# Reviewing a nanobody designed against a DUF3037 domain-containing protein

The starting design was a 113-residue nanobody directed at a DUF3037 domain-containing protein from Actinomycetes. All structures and effects here come from a prediction model, not from measurement, and real binding may differ.

Target sequence: MTRDVYEYAVIRVVPKVERGELINAGVLLYCQPRDYLCARVGLDPVRLRALDPHADVDAVCRALEAYELACGERSGPLAGEPLGGRFRWLTAPRSTIVQTGPVHAGLTTDPDTELARLFDKLVRV

Starting binder sequence: QVQLVESGGGLVQPGRSLRLSCAASGYTISISPVAWYRQAPGKQRELVASIFADVLIKYADSVKGRFTISRDNGKNTVYLQMNSLKPEDTAVYYCNVNFGKYWGQGTQVTVSS

Folding the sequences together gives this model.
Amino acid sequence: MTRDVYEYAVIRVVPKVERGELINAGVLLYCQPRDYLCARVGLDPVRLRALDPHADVDAVCRALEAYELACGERSGPLAGEPLGGRFRWLTAPRSTIVQTGPVHAGLTTDPDTELARLFDKLVRV
Amino acid sequence: QVQLVESGGGLVQPGRSLRLSCAASGYTISISPVAWYRQAPGKQRELVASIFADVLIKYADSVKGRFTISRDNGKNTVYLQMNSLKPEDTAVYYCNVNFGKYWGQGTQVTVSS
């Protein structure tokens, strides 16, 4: 099996942007040779409330869900946006409560398996 | 509970303007994708305008240059400014968040001479 280059970023929650404290809550992965873009999200509400006792956990979960939905969006607002373009603006630097970290590169024979591996390694506690 | 309430529709003459509002509760629009759709009688619902992450703004070709989507994060409200209205803009306009996940009940816009 040929190993293909992929790019990924952690999706993170920064409940008070000015404080810079964060938790990892997902992984977004793009593999151009496989025409693959996907995200997996998962929020630990105990960790979020430890950083911000007043956090609206449901609102944060819904914002995280947007990353998963953006990857598969075919007929709505992202119709006609190629997967690489979606990855670039999903990973653009932002000072928002839900944002990505830096983009990293790797090699894989199966981007779907790699996404699961990264999620388990970087998001699960 | 996510609730989206559209307002600002009405009956107007061609060439006039309307501003639609979508007030959200139970949902934070500043961190989420928001779109306006419209549905004319006997037609499928179509995308009119969308905004995601303040940087990806899209318009249907039929409304480019005439309509502007914006939001006020302090009021948790999304707007659609509709200028130079035409009879073909007649439809029920719907607010949508999260790529089709949550919908408002819609507001009627009728453009008639």

Both chains are numbered sequentially, without an antibody numbering scheme.

The binder sat across a target helix and the neighboring loop. In CDR1, G26 and Y27 met the target's R62, I31 touched A63, and P33 touched A66. In CDR2, S50 lay against the target's P77, F52 against W89 and L90, and K58 formed a salt bridge with E81. In CDR3, F99 reached between the target's helix (A66, L69, A70) and loop (E73, P77, L78), while K101 paired with E65.

## Round 1: I to N at position 31, S to R at 50, F to I at 52

The complex bearing these three substitutions was predicted to be looser than the starting one. The variant had no reliable placement on the target. It made a CDR1 contact with the target's A63 polar, put a long charged side chain beside P77, and removed the ring facing W89 and L90. Any of these could have contributed.

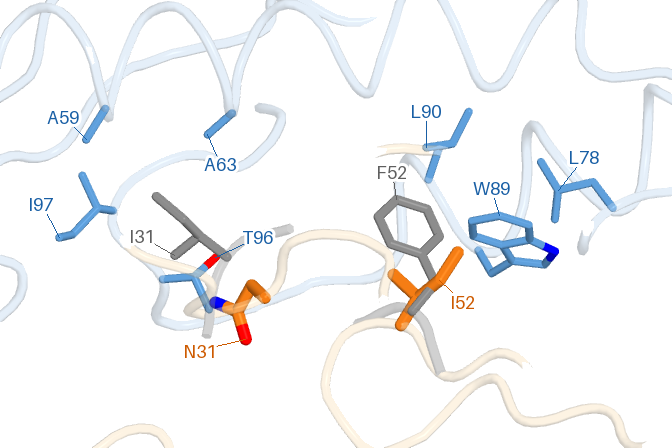
F to I at position 52 and I to N at 31, overlaid on the earlier pose near target A63, W89 and L90, with old side chains gray, new ones orange and target residues blue. Dashes in these pictures mark polar contacts in a single prediction; the text counts only contacts that most of the models share.

## Round 2: F to L at position 99

The predicted affinity of the L99 variant came out behind the starting design, and its pose was uncertain. Leucine kept this CDR3 position hydrophobic, but probably could not fill the space between the target's helix and loop as the flat ring had.

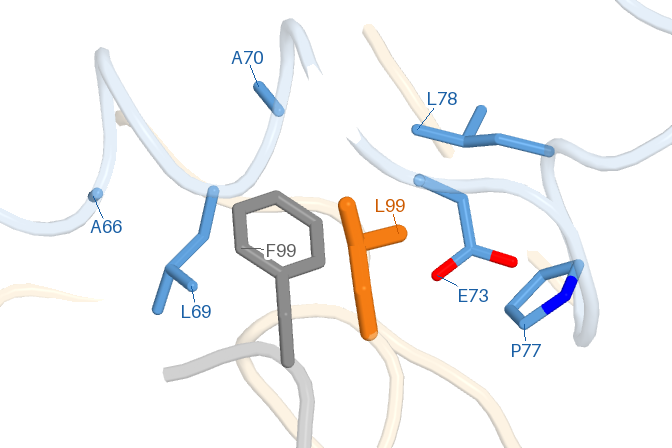
F to L at position 99, among target A66, L69, A70, P77 and L78.

## Round 3: P to A at position 33

With alanine at position 33, predicted affinity climbed. This CDR1 residue traded its contact with the target's A66 for one with P77. Elsewhere in the binder, F52 gained target L78, L47 moved from P77 to G76, V55 replaced L56 against W89, and A53 drew away from R94. Removing the rigid proline ring may have let the surfaces settle together. This became the best design so far.

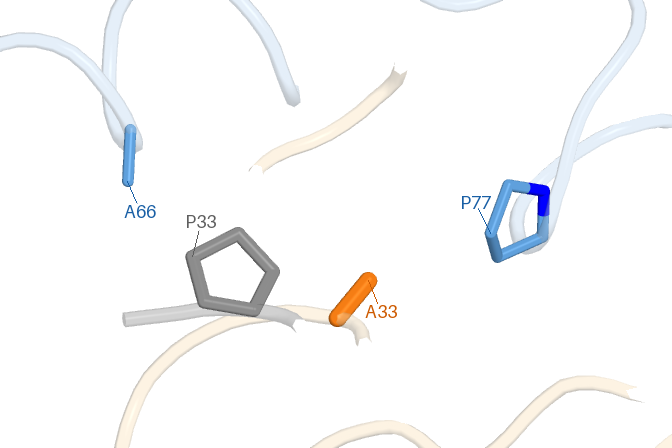
P to A at position 33, with target A66 and P77.

## Round 4: A to E at position 53, V to M at 55, N to I at 98

Together, these substitutions sharply lowered predicted affinity and left no dependable pose. In CDR2, A53 had only grazed the target's R94 and V55 had rested on W89; in CDR3, N98 had touched A66. Glutamate near an arginine might have formed a salt bridge, but all three side chains grew or changed shape, and their effects could not be separated.

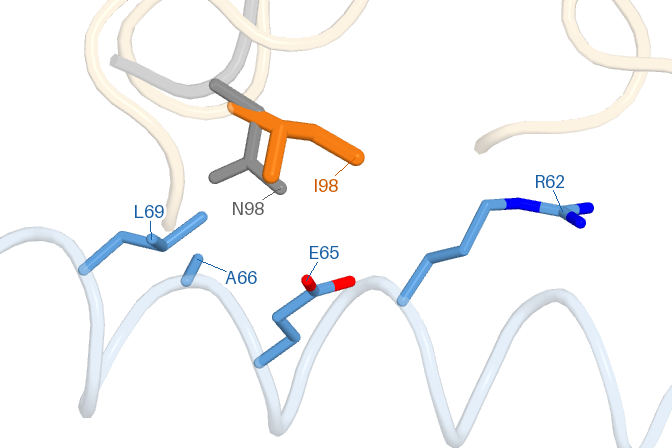
N to I at position 98, beside target R62, E65, A66 and L69.

## Round 5: G to Q at position 26, S to W at 50, K to I at 58

I read this trio as a large loss for predicted binding. No convincing complex emerged. The backbone of G26 had hydrogen-bonded to the target's R62, S50 had touched P77, and K58 had engaged both E81 and the A79 backbone. Isoleucine could make neither of the lysine's polar bonds, and tryptophan may have crowded P77, though neither was tested alone.

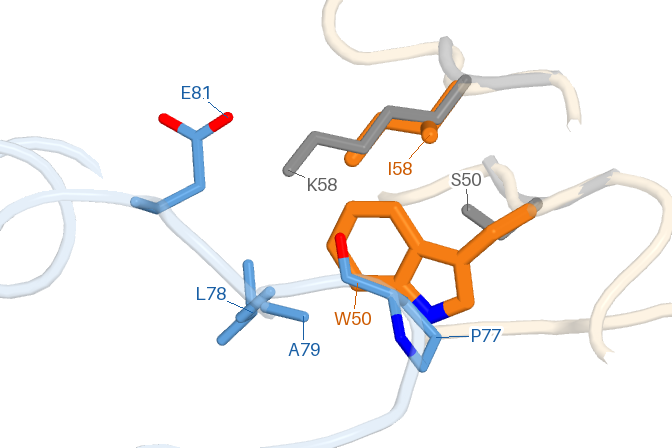
K to I at position 58 and S to W at 50, overlaid on the earlier pose near target P77, A79 and E81.

## Round 6: I to N at position 31

In the N31 variant, the predicted interaction with the target was about as strong as before. The contact with the target's A63 disappeared, and binder L56 took over from V55 against W89. Position 31 therefore seemed to contribute little. This pointed toward positions 50 or 52 as the trouble in round 1, although that variant still had P33. I31 was kept.

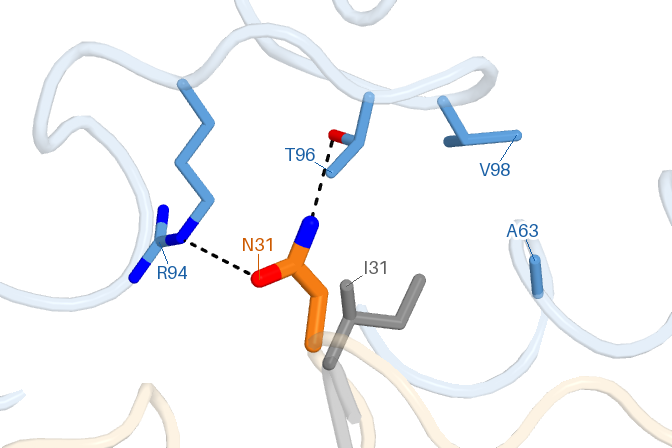
I to N at position 31, near target A63, R94, T96 and V98.

## Round 7: K to N at position 58

The complex bearing N58 was predicted to be far looser than that of the best design so far. Its geometry could not be established. Asparagine can hydrogen-bond, but it is short and neutral, so it probably could not replace lysine's salt bridge to the target's E81 or reach the A79 backbone. Losing K58 might alone have explained round 5.

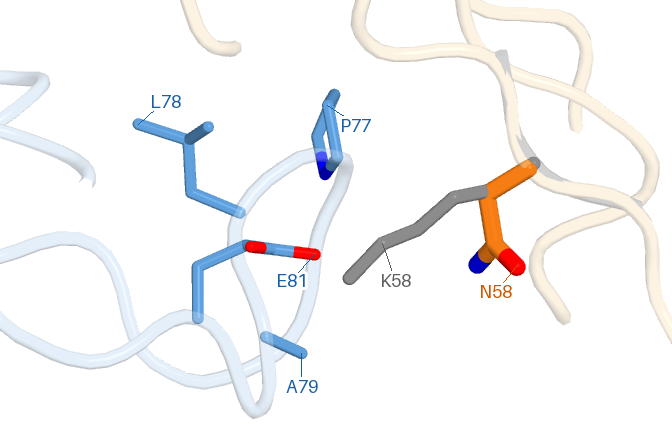
K to N at position 58, overlaid on the earlier pose beside target P77, L78, A79 and E81.

## Round 8: F to I at position 99

The predicted affinity of the I99 variant came out far behind the best design so far, with no settled pose. Isoleucine branches close to the backbone and presumably fitted poorly where the ring had spanned the target's L69, A70, E73, P77 and L78.

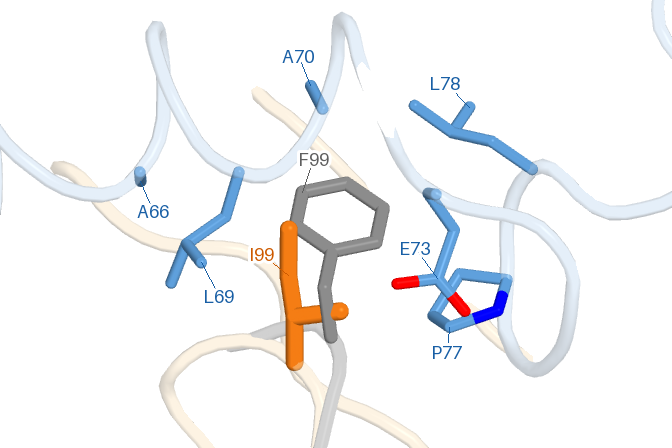
F to I at position 99, among target L69, A70, E73, P77 and L78.

## Round 9: F to M at position 99

With methionine at position 99, predicted affinity fell steeply. The binder again lacked a trustworthy placement. Even a long, flexible hydrophobic chain did not replace phenylalanine, suggesting that this part of the target needed the ring's breadth and rigidity.

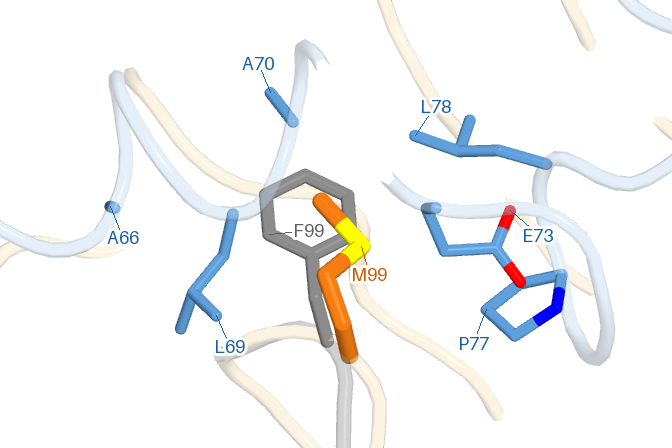
F to M at position 99, among target A66, L69, A70, P77 and L78.

## Round 10: Y to I at position 102

Isoleucine at position 102 lowered predicted affinity. In the best design so far, this CDR3 tyrosine lay against the target's R62, whereas isoleucine made no lasting contact. Aromatic faces pair well with arginine, and the shorter aliphatic side chain probably gave that up.

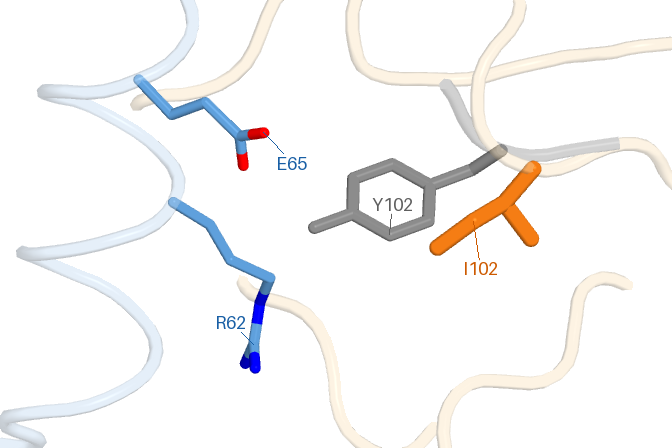
Y to I at position 102, near target R62 and E65.

## Round 11: S to F at position 32, A to I at 53, Y to W at 102

I read this set as a gain for predicted binding. Where CDR1's S32 had only brushed the target's A66, F32 packed against A66, Y67 and L90. I53 reached target W89, and W102 covered A59 as well as R62.

The binder also shifted: V2, G26 and Y27 left the target's R62, Y27 found D52 and A55, and the Q1 backbone bonded to D56. Broader nonpolar packing was a plausible cause, but no single substitution could be credited. All three were carried forward.

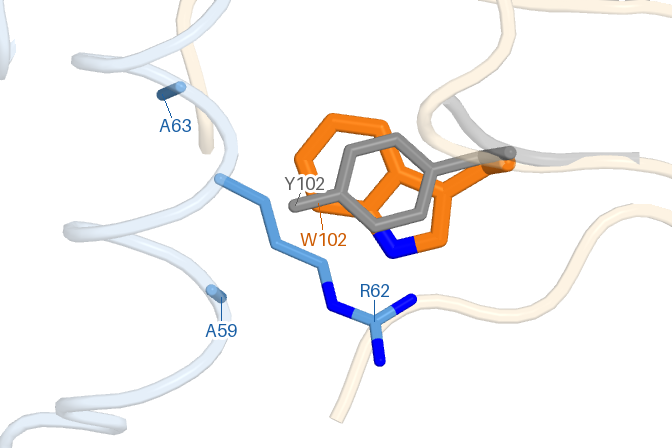
Y to W at position 102, with the old binder overlaid on the new pose beside target A59, R62 and A63.

## Round 12: S to M at position 30

In the M30 variant, the predicted interaction was essentially preserved. This CDR1 serine had hydrogen-bonded to the target's T96 and V98 backbone; methionine instead lay against R94 and T96. Binder I29 gained target A63, while Y27 lost its bond to D52. The added packing apparently offset the lost hydrogen bonds, and S30 stayed.

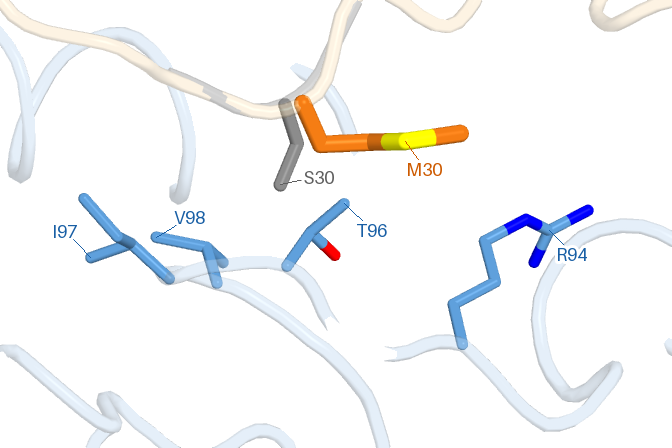
S to M at position 30, beside target R94, T96, I97 and V98.

## Round 13: F to L at position 32

The complex bearing L32 was predicted to be much tighter than that of the best design so far. Leucine touched the same target residues as phenylalanine: A66, Y67 and L90. Binder S30 gained packing against target V98, and Y27 lost its bond to D52. These small changes did not explain so large a gain, though leucine may have fitted the patch with less strain. It was carried forward.

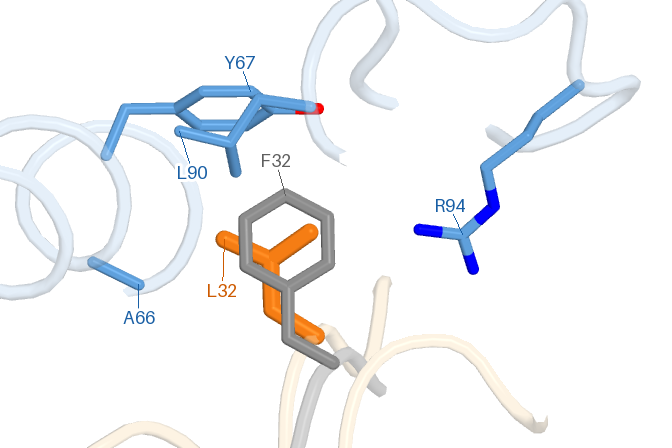
F to L at position 32, against target A66, Y67 and L90.

## Round 14: L to Y at position 32

The predicted affinity of the Y32 variant came out far behind the best design so far, and no clear binding mode remained. Tyrosine restored the ring's bulk and added a hydroxyl, which may have been hard to bury against the target's A66, Y67 and L90.

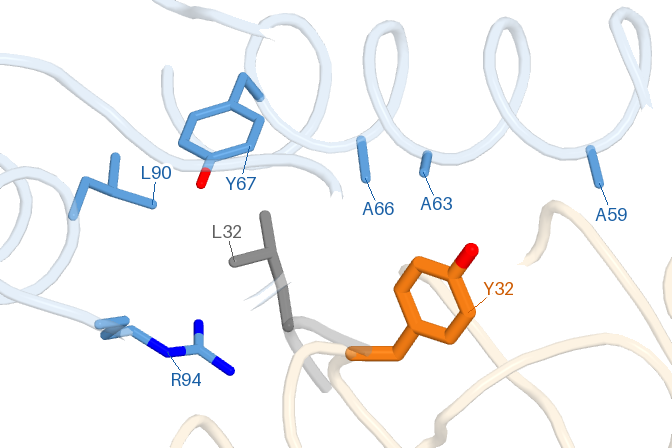
L to Y at position 32, overlaid on the earlier pose near target A66, Y67 and L90.

## Round 15: K to Y at position 58

With tyrosine at position 58, predicted affinity dropped sharply. The ring still touched the target's P77, but the E81 salt bridge and the bond to the A79 backbone were gone. The binder shifted, with Y27 moving from target A55 and D56 to D58 and R62. As with asparagine, the missing positive charge was the likely problem.

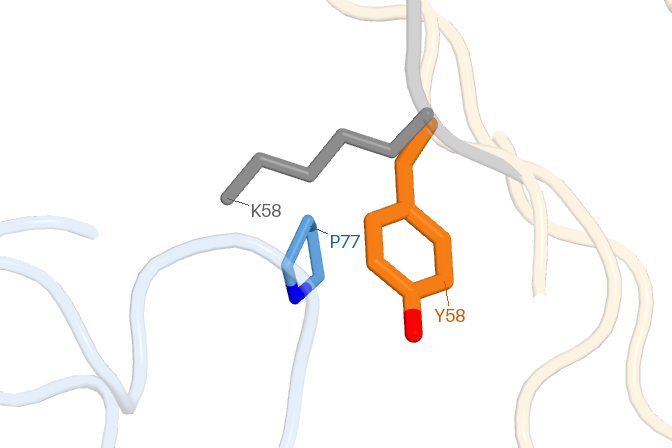
K to Y at position 58 beside target P77, with the old binder overlaid on the new pose.

## Round 16: L to I at position 56

Isoleucine at position 56 greatly lowered predicted affinity. In CDR2, L56 had rested against the target's E81 and W89, and its isomer held neither contact. Moving the branch toward the backbone may have shortened its reach or disturbed the loop.

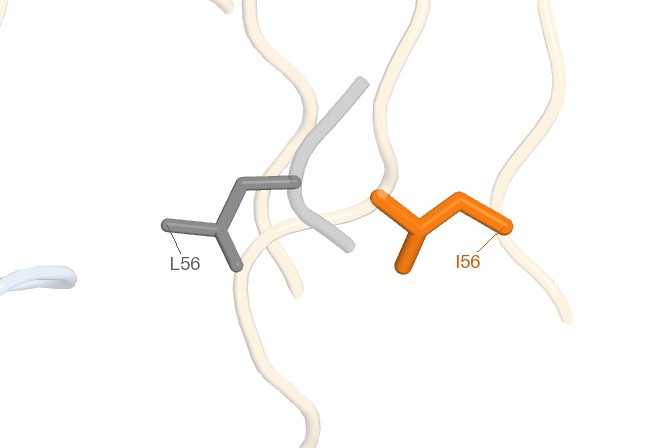
L to I at position 56, with the old binder overlaid on the new pose and no target residue close enough to draw.

## Round 17: I to H at position 31, L to I at 32, F to Y at 99

I read this combination as a large loss for predicted binding. The complex was poorly defined. I31 had no stable target contact by then, so suspicion fell on the altered branching at 32, facing the target's Y67 and L90, and the added hydroxyl at 99, between helix and loop. Neither was isolated.

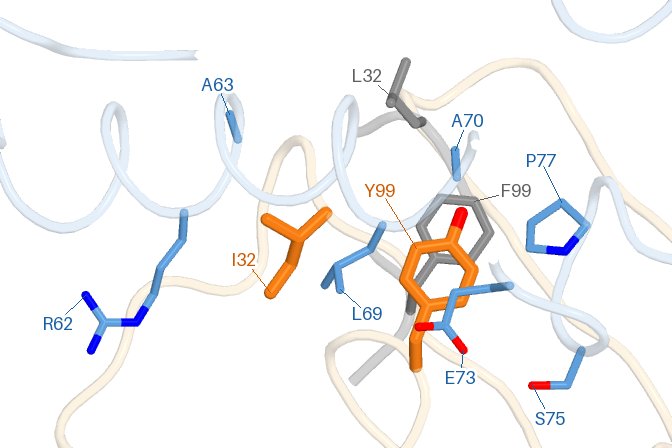
F to Y at position 99 and L to I at 32, near target A63, L69, A70, E73 and P77.

## The final design

The best design overall came from round 13. It carried S to L at position 32, P to A at 33, A to I at 53 and Y to W at 102. It was predicted to bind far better than the start, with a confidently modelled interface.

Final binder sequence: QVQLVESGGGLVQPGRSLRLSCAASGYTISILAVAWYRQAPGKQRELVASIFIDVLIKYADSVKGRFTISRDNGKNTVYLQMNSLKPEDTAVYYCNVNFGKWWGQGTQVTVSS

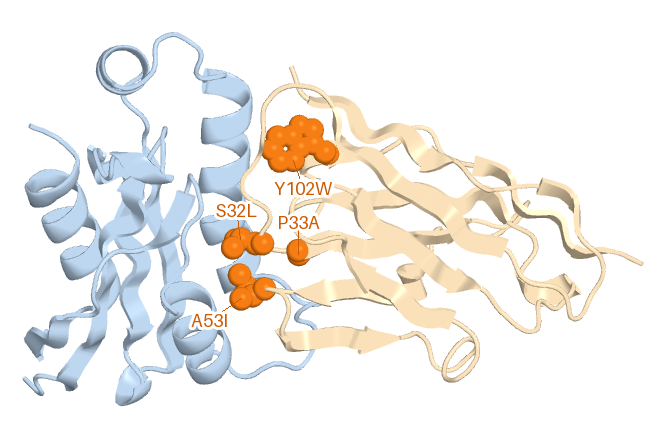
The final complex, with the target pale blue, the binder pale orange and side chains differing from the start as orange spheres.

## What this target wants from a binder

The predictions favored phenylalanine at binder position 99, between the target's helix and its P77 loop, and lysine at 58, reaching E81 and the A79 backbone. They favored leucine at 32 against target A66, Y67 and L90, leucine at 56 against E81 and W89, and alanine over proline at 33. An aromatic residue at 102 suited the target's R62, although W102 and I53 were only tested as part of a set.

Binder Y27, F52 and K101 also carried contacts, the last a salt bridge to target E65, but none was varied alone. Positions 30 and 31 tolerated the single substitutions tried.

The predictions argued against aliphatic residues at 99, neutral replacements at 58, tyrosine at 32, and isoleucine at 56 or 102. At the nonpolar sites, side-chain shape appeared to matter more than hydrophobicity alone.